# Editing a minibinder for a Pseudomonas aeruginosa DUF4946 protein

The target, a DUF4946 domain-containing protein: RASEASDVEQLGSRQLATKLGPGGEKEASIELLSLKMMEEESVEIDGQFQSVFDVVQSGYRKAGLGSRCTTPIRSNLGGLASLETHCRISQGNEVLLTQIVAMALGQRAMYSLVYTASPANSVVYRQSYLRTRASLVLR

The starting 86-residue minibinder: MPELLINFENLEDDEGYEIEDEDLDEEDEVFEPLKDVHLSAFQLLFLISLYKTMKEMPGPFSDEELEKILQGIIEVFKEVEEEEEE

A model of the two together, with the target as the first chain:
Amino acid sequence: RASEASDVEQLGSRQLATKLGPGGEKEASIELLSLKMMEEESVEIDGQFQSVFDVVQSGYRKAGLGSRCTTPIRSNLGGLASLETHCRISQGNEVLLTQIVAMALGQRAMYSLVYTASPANSVVYRQSYLRTRASLVLR
Amino acid sequence: MPELLINFENLEDDEGYEIEDEDLDEEDEVFEPLKDVHLSAFQLLFLISLYKTMKEMPGPFSDEELEKILQGIIEVFKEVEEEEEE
């Protein structure tokens, strides 16, 4: 039925795809987050991206980790104009994780697509991320 | 007009990914400490997303290390909130 029960207010949705290795270990993940926006909020994607990015980077620093991210580049997420950055998270000289973070603003929602992998697996599963980024249907 | 649907189905069929979905709402008790911090909707949901992603993606971090990372992020949010209040 088109109308759903309104028992619980939903702020958004999250979907996670996890790639398992031969031993059942998790090797990479791709996360799609969608977040309802208030209809009247005037949000520019550059500002929103920067605000979230700054907070996350500060959190890593407080935990004793470093991160190095590319300057955000213009990209496309499910047909929407997006910003995308590629980050390496490290402890000392050792890179522990890589992430690709893409964000886009739709008509009434913000979306993010995040690819996380160990450095050893980062290139291996990148095509899965790229196909997902291209195949999503977002408003 | 089709509603927005998450389309991970190609990953599941072709590449051996396990897919999980969840609704995000205000009543998620897993994030009880976050209820005392005034975050924008984007900041809140990104923090939830980061916590869950790091927990689901077992990397070099123990559960204790992951908790320290998340506490650090929460403290940053609290510092931003304090500056906004004066």

The binder's strand pairs with an edge strand of the target, around target residues 11–18. Its second helix lies across the target's sheet, its third meets a target helix, and its N-terminal loop reaches the target's C-terminus.

All structures and outcomes here come from computation, and none was measured in an experiment. Each design edits the parent sequence, the best so far. Edited residues belong to the binder, and the residues they touch belong to the target.

## 1. D21→Q, K52→A, M54→L

D21 hydrogen-bonds to target Q15, while K52 and M54, in the second helix, touch R14 and L97. What does replacing all three do?

Prediction: Binding is expected to stay about the same, so the parent sequence stands. Q21 loses the hydrogen bond, A52 hardly reaches R14, and L54 shifts to Y60. The original contacts appear replaceable.

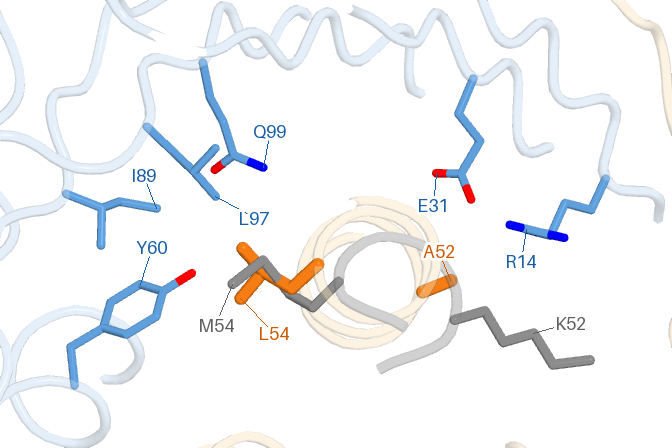
M54→L and K52→A near target R14, Y60 and L97, with old side chains gray, new ones orange and target residues blue. Throughout, dashed lines are the polar contacts of just the one model drawn; some don't hold up in repeat predictions, and the text doesn't count them.

## 2. L4→V, Y17→W, F46→M

Loop residue L4 grazes target L138. Strand residue Y17 lies against A17–K19 and I30 and hydrogen-bonds to S128, while helical F46 touches V52, V101 and M103. How do different hydrophobic shapes fare?

Prediction: This design is expected to be a stronger binder and becomes the parent sequence. V4 rests on L32 and L138, W17 trades the hydrogen bond for contact with Y125, and flexible M46 adds F53. Broader nonpolar contact may explain the gain, though no edit is isolated.

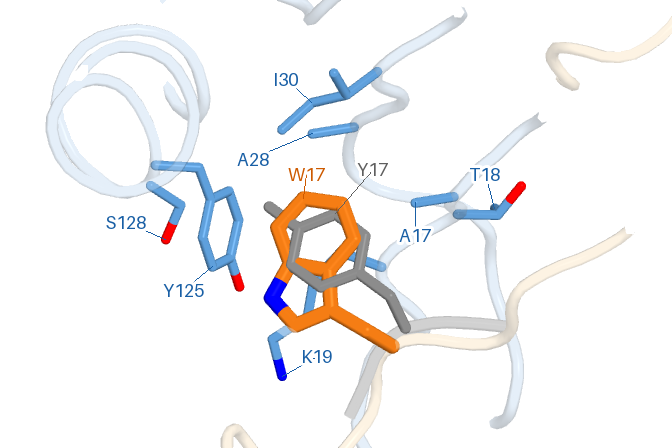
Y17→W among target K19, I30, Y125 and S128.

## 3. M1→E, V4→Q, E15→Y

M1 touches target R139, V4 touches L32 and L138, and E15 makes a backbone hydrogen bond with K19. How much do these loop residues matter?

Prediction: Little change in affinity is expected, and the edits are dropped. E1 and Q4 find no lasting partner, and Y15 only brushes K19. New contacts from binder N7 and F8 to target L136 may compensate.

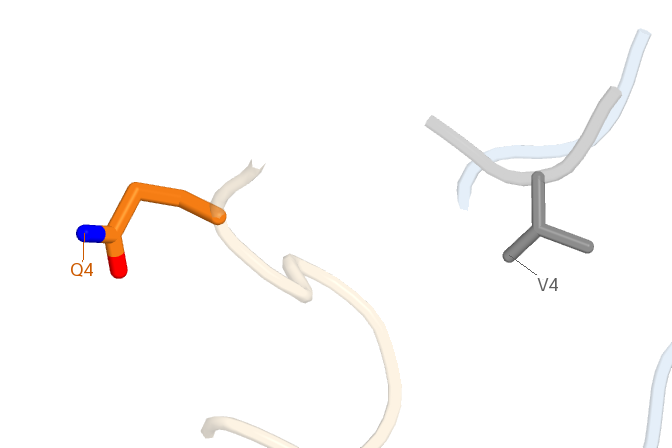
V4→Q, with the old binder overlaid on the new pose and no target residue close enough to draw.

## 4. D25→T, T53→A

D25 ends the strand against target V8. In the second helix, T53 skims R14, E31, Q99 and T116. What follows from removing a charge and trimming a side chain?

Prediction: A stronger binder is expected, and both edits carry forward. A53 settles against V114, while T25 makes only faint contact. A methyl group may suit this spot on the sheet better than branched, polar threonine, but either edit could be responsible.

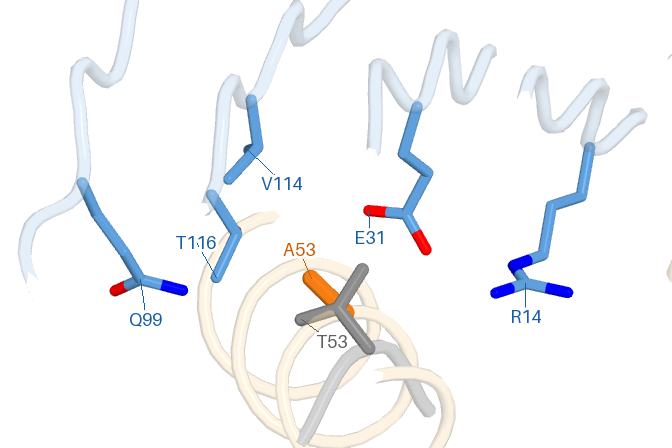
T53→A facing target E31, V114 and T116.

## 5. L24→I, E56→T, V76→A

L24 pairs its backbone with target L11 and G12, E56 forms a salt bridge with K26, and V76 touches V55, S58 and K62. What happens when the strand and both helices change together?

Prediction: The result is expected to bind more strongly and is the new parent sequence. I24 keeps the pairing and adds R14. T56 exchanges the salt bridge for a hydrogen bond to R14, and A76 lets go of K62. The R14 contacts and isoleucine's preference for strands may both help.

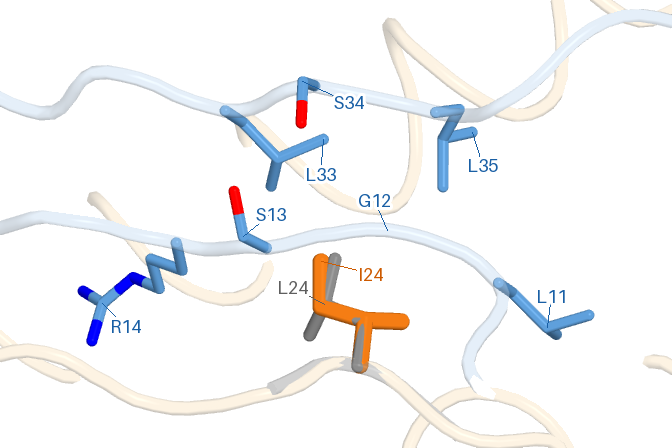
L24→I beside target G12, S13, R14 and L33.

## 6. I19→F, D23→I

On the strand, I19 touches target A17 and D23 hydrogen-bonds to Q10. Does more hydrophobic bulk make a difference?

Prediction: Expected binding is similar, and the parent sequence stays. F19 and I23 touch the same partners, minus the hydrogen bond, so the added bulk apparently finds nothing new to cover.

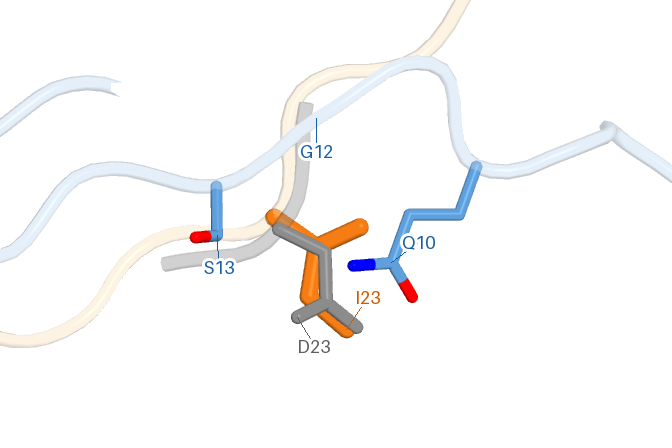
D23→I near target Q10, G12 and S13.

## 7. F8→L, D23→V

Loop residue F8 nestles among target Q15–A17, I30, L32 and T132, and D23 hydrogen-bonds to Q10. What if both become aliphatic?

Prediction: This should be a comparable binder by computation, and neither edit is kept. L8 loses A17 and T132 but holds I30 and L32, perhaps enough to stand in for the ring. V23 still touches Q10.

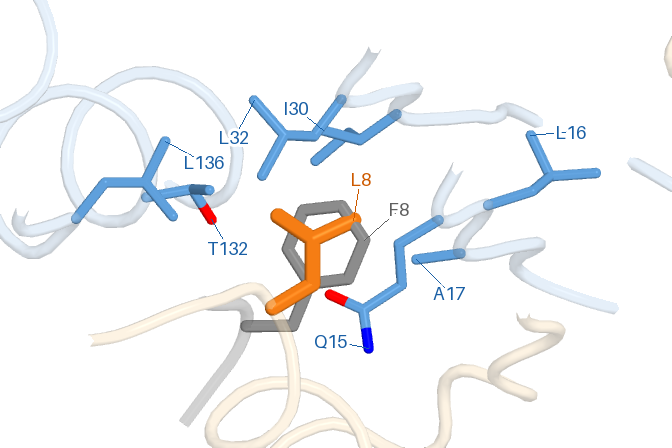
F8→L among target Q15, I30, L32 and T132.

## 8. P2→S, V4→N, G59→N

V4 sits on target L32 and L138, whereas P2 and G59 only graze R139 and L97. How do polar residues fare in these loops?

Prediction: A weaker binder is expected, so the edits are discarded. N4 leaves the hydrophobic patch, and S2 and N59 have no stable contacts. Losing proline and glycine could also change the shapes these loops prefer.

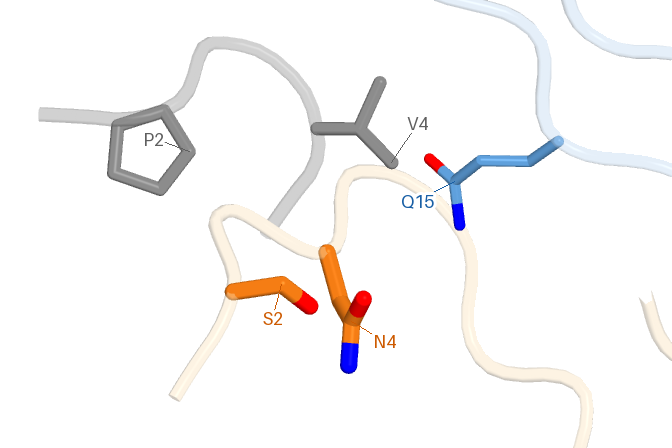
V4→N and P2→S with target Q15, the old binder overlaid on the new pose.

## 9. E18→L, E27→V, M57→V

Strand residue E18 pairs with target T18 and touches L20. In the loops, binder E27 touches V8, and M57 spans target K26–S29 and T116. What do branched hydrophobic replacements do?

Prediction: The design is expected to bind more weakly and is set aside. L18 keeps the pairing but loses L20, V27 leaves V8, and V57 retains only S29 and T116. Shorter reach is a plausible cause.

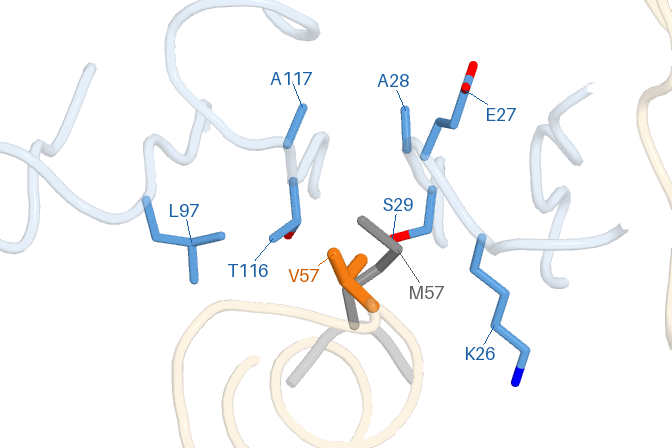
M57→V near target K26, S29 and T116.

## 10. E22→Y, T25→W, S49→Y

On the strand, E22 forms a salt bridge with target R14 and T25 touches V8. Helical S49 hydrogen-bonds to S112. How does the interface respond to three aromatics?

Prediction: A far weaker binder is expected, and the parent sequence remains. Y22 loses the salt bridge, W25 adds target L11, and Y49 meets L33, F53, V101 and V114. Despite those contacts, a large ring at 49 may keep the helix from seating properly.

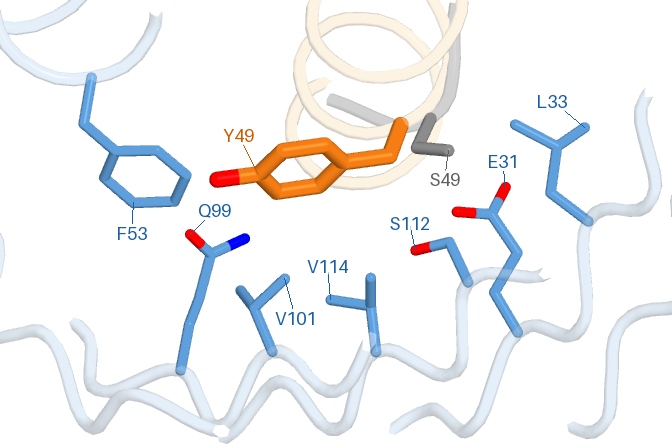
S49→Y among target L33, F53, V101 and S112.

## 11. V4→N, D14→E, A41→S

V4 contacts target L32 and L138, loop residue D14 barely reaches S128, and helical A41 skims E41 and M110. What do new polar groups change?

Prediction: Affinity is expected to hold roughly level, and the edits are not retained. E14 gains a salt bridge with R131, and S41 hydrogen-bonds to target M38 and E41. N4 loses steady contact, possibly cancelling those gains.

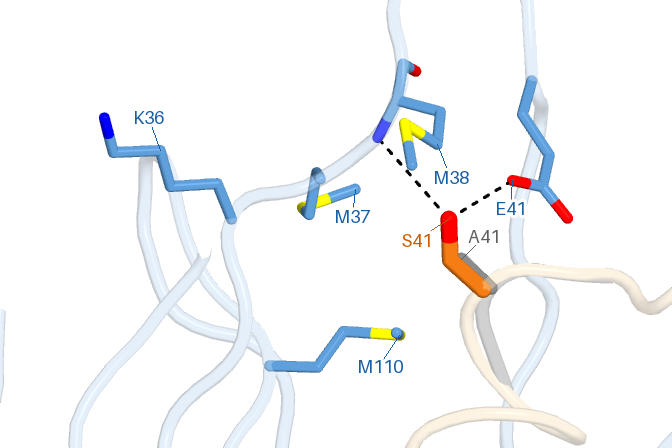
A41→S near target M38, E41 and M110.

## 12. I6→L, E15→G, F42→L

Loop residues I6 and E15 make backbone hydrogen bonds with target V137 and K19. Helical F42 touches I45, Q48, F49, V52, M103 and M110. What comes of reshaping one side chain and shrinking two?

Prediction: Neither a stronger nor a weaker binder is expected, so the parent sequence stays. L6 moves to Q15 and L32, G15 keeps its backbone bond, and L42 holds Q48, V52 and M110. The ring at 42 seems dispensable.

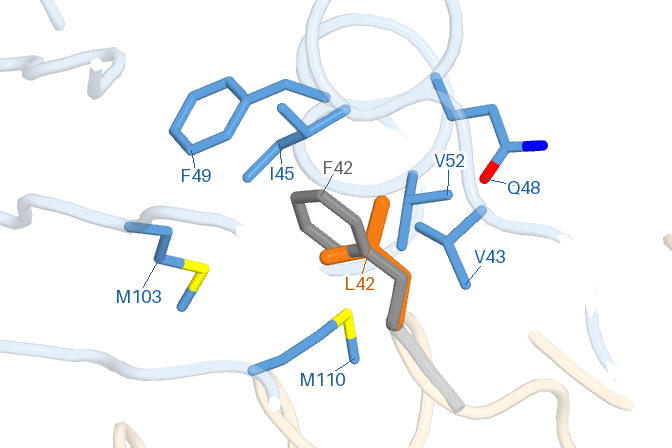
F42→L beside target Q48, V52 and M110.

## 13. E3→R, L11→F, A53→G

E3 contacts target A109, Y111 and R139, and binder L11 grazes I30 and S128. A53 has a backbone hydrogen bond with E31. What do a charge reversal and two size changes bring?

Prediction: Binding is expected to weaken, and the edits are dropped. F11 rests on I30 and S128, but R3 and G53 scarcely meet the target. R139 may repel the arginine, and glycine may loosen the helix.

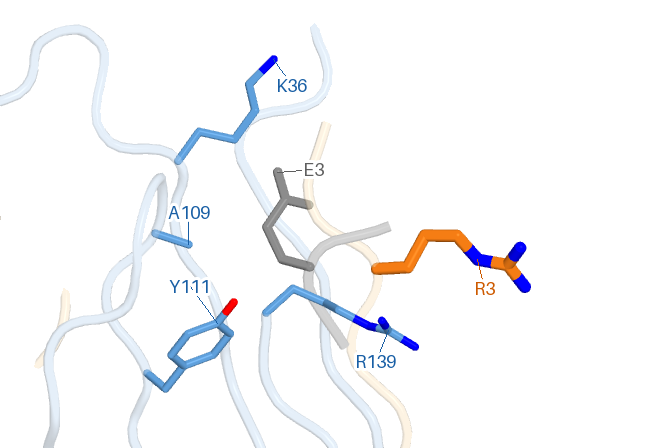
E3→R with target A109, Y111 and R139.

## 14. P2→A, L44→F, I48→Q

P2 brushes target R139. In the second helix, L44 touches L35, and I48 covers L33 and L35. How do a ring and an amide fare against these leucines?

Prediction: This design is expected to be a much weaker binder and is discarded. A2 has no lasting contact, F44 still touches L35, and Q48 keeps only L33. A polar amide probably suits this oily patch poorly, although the bulk of F44 could also contribute.

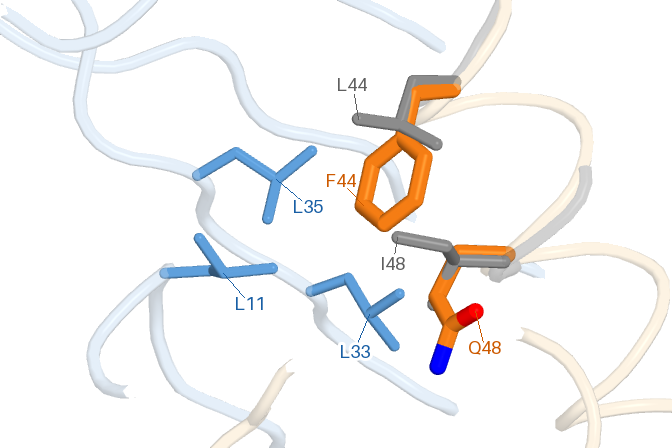
I48→Q and L44→F by target L11, L33 and L35.

## 15. D21→N, M57→Q, G72→R

D21 touches target Q15, M57 spans K26–S29 and T116, and G72, in the third helix, skims G59 and K62. What do two amides and an arginine do?

Prediction: About equal binding is expected, leaving the parent sequence in place. Q57 gives up most of methionine's contacts. N21 hydrogen-bonds to Q15 and R72 lies against K62 and A63, which may balance the loss.

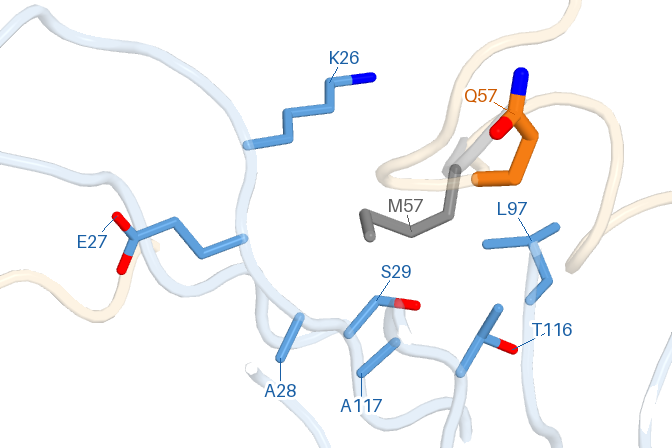
M57→Q near target K26, L97 and T116.

## 16. F8→Y, A53→L, V80→K

F8 occupies its site by target I30 and L32, A53 bonds to E31, and V80 touches V55 from the third helix. What if all three grow?

Prediction: The expected result is a weaker binder, which is not kept. Y8 retains only Q15, L53 presses on E31 and V114, and K80 stays on V55. The tyrosine hydroxyl may be hard to bury, and leucine may crowd the sheet.

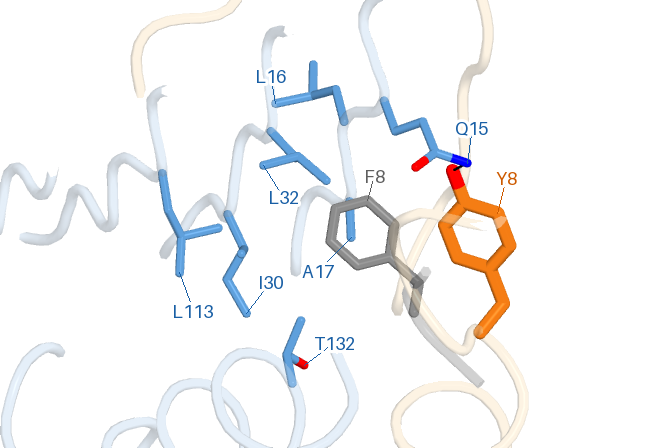
F8→Y with target Q15, I30 and L32.

## 17. I6→L, F42→L, P58→D

I6 pairs with target V137, F42 lies in the patch around V52, and loop residue P58 has no steady partner. How do two edits from design 12 behave alongside an aspartate?

Prediction: Together they are expected to give a stronger binder, which becomes the parent sequence. L6 touches V137, L42 touches Q48 and V52, and D58 hydrogen-bonds to the backbone of K26. That bond may be the difference, but design 12 also carried E15→G, so the comparison is imperfect.

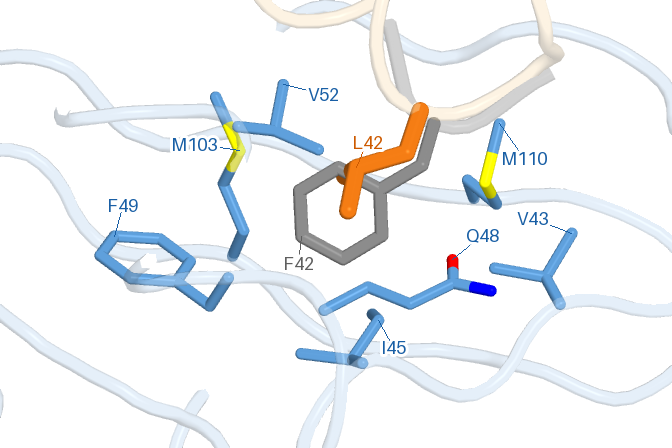
F42→L near target Q48, F49 and V52.

## 18. L44→F, S49→Y, F61→I

Helical L44 and S49 touch target L35 and L33, and loop residue F61 covers L65, L96 and L97. What happens when the helix gains rings and the loop loses one?

Prediction: Far weaker binding is expected, and the edits are rejected. F44 nearly loses L35, Y49 reaches F53, V101, M103 and V114, and I61 keeps only L65. Both helix edits appeared in earlier large predicted losses, suggesting crowding, though neither was tried alone.

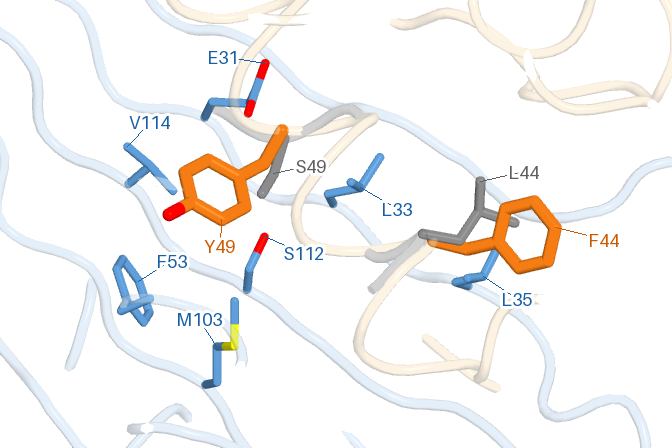
S49→Y and L44→F among target L35, F53, M103 and V114.

## What this target wants from a binder

Design 17 is the best overall and is expected to be a far stronger binder than the start. It carries L4→V, I6→L, Y17→W, L24→I, D25→T, F42→L, F46→M, T53→A, E56→T, P58→D and V76→A.

Its sequence: MPEVLLNFENLEDDEGWEIEDEDITEEDEVFEPLKDVHLSALQLLMLISLYKAMKTMDGPFSDEELEKILQGIIEAFKEVEEEEEE

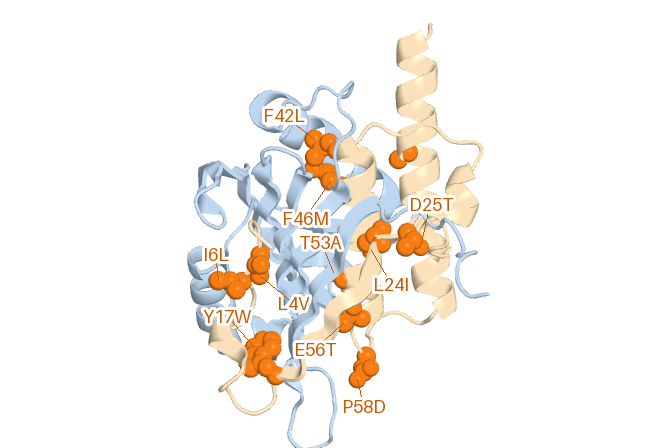
The final complex, with the target pale blue, the binder pale orange and side chains that differ from the start as orange spheres.

Because edits came in groups, single-position preferences are inferences. The predictions favor a strand paired to the target's edge through the backbones of binder residues 18, 20, 22 and 24, with tryptophan at 17 and a glutamate at 22 facing target R14. Nearby, position 8 suits phenylalanine or leucine.

Across the sheet, they favor nonaromatic hydrophobic side chains at binder positions 42, 44, 46 and 48, and small ones at 49 and 53. Binder T56 and D58 supply hydrogen bonds to target R14 and K26, while binder F61 covers a cluster of target leucines.

The predictions argue most strongly against rings at binder positions 44 and 49 and a polar residue at 48. They also disfavor tyrosine at 8, arginine at 3, and either glycine or leucine at 53.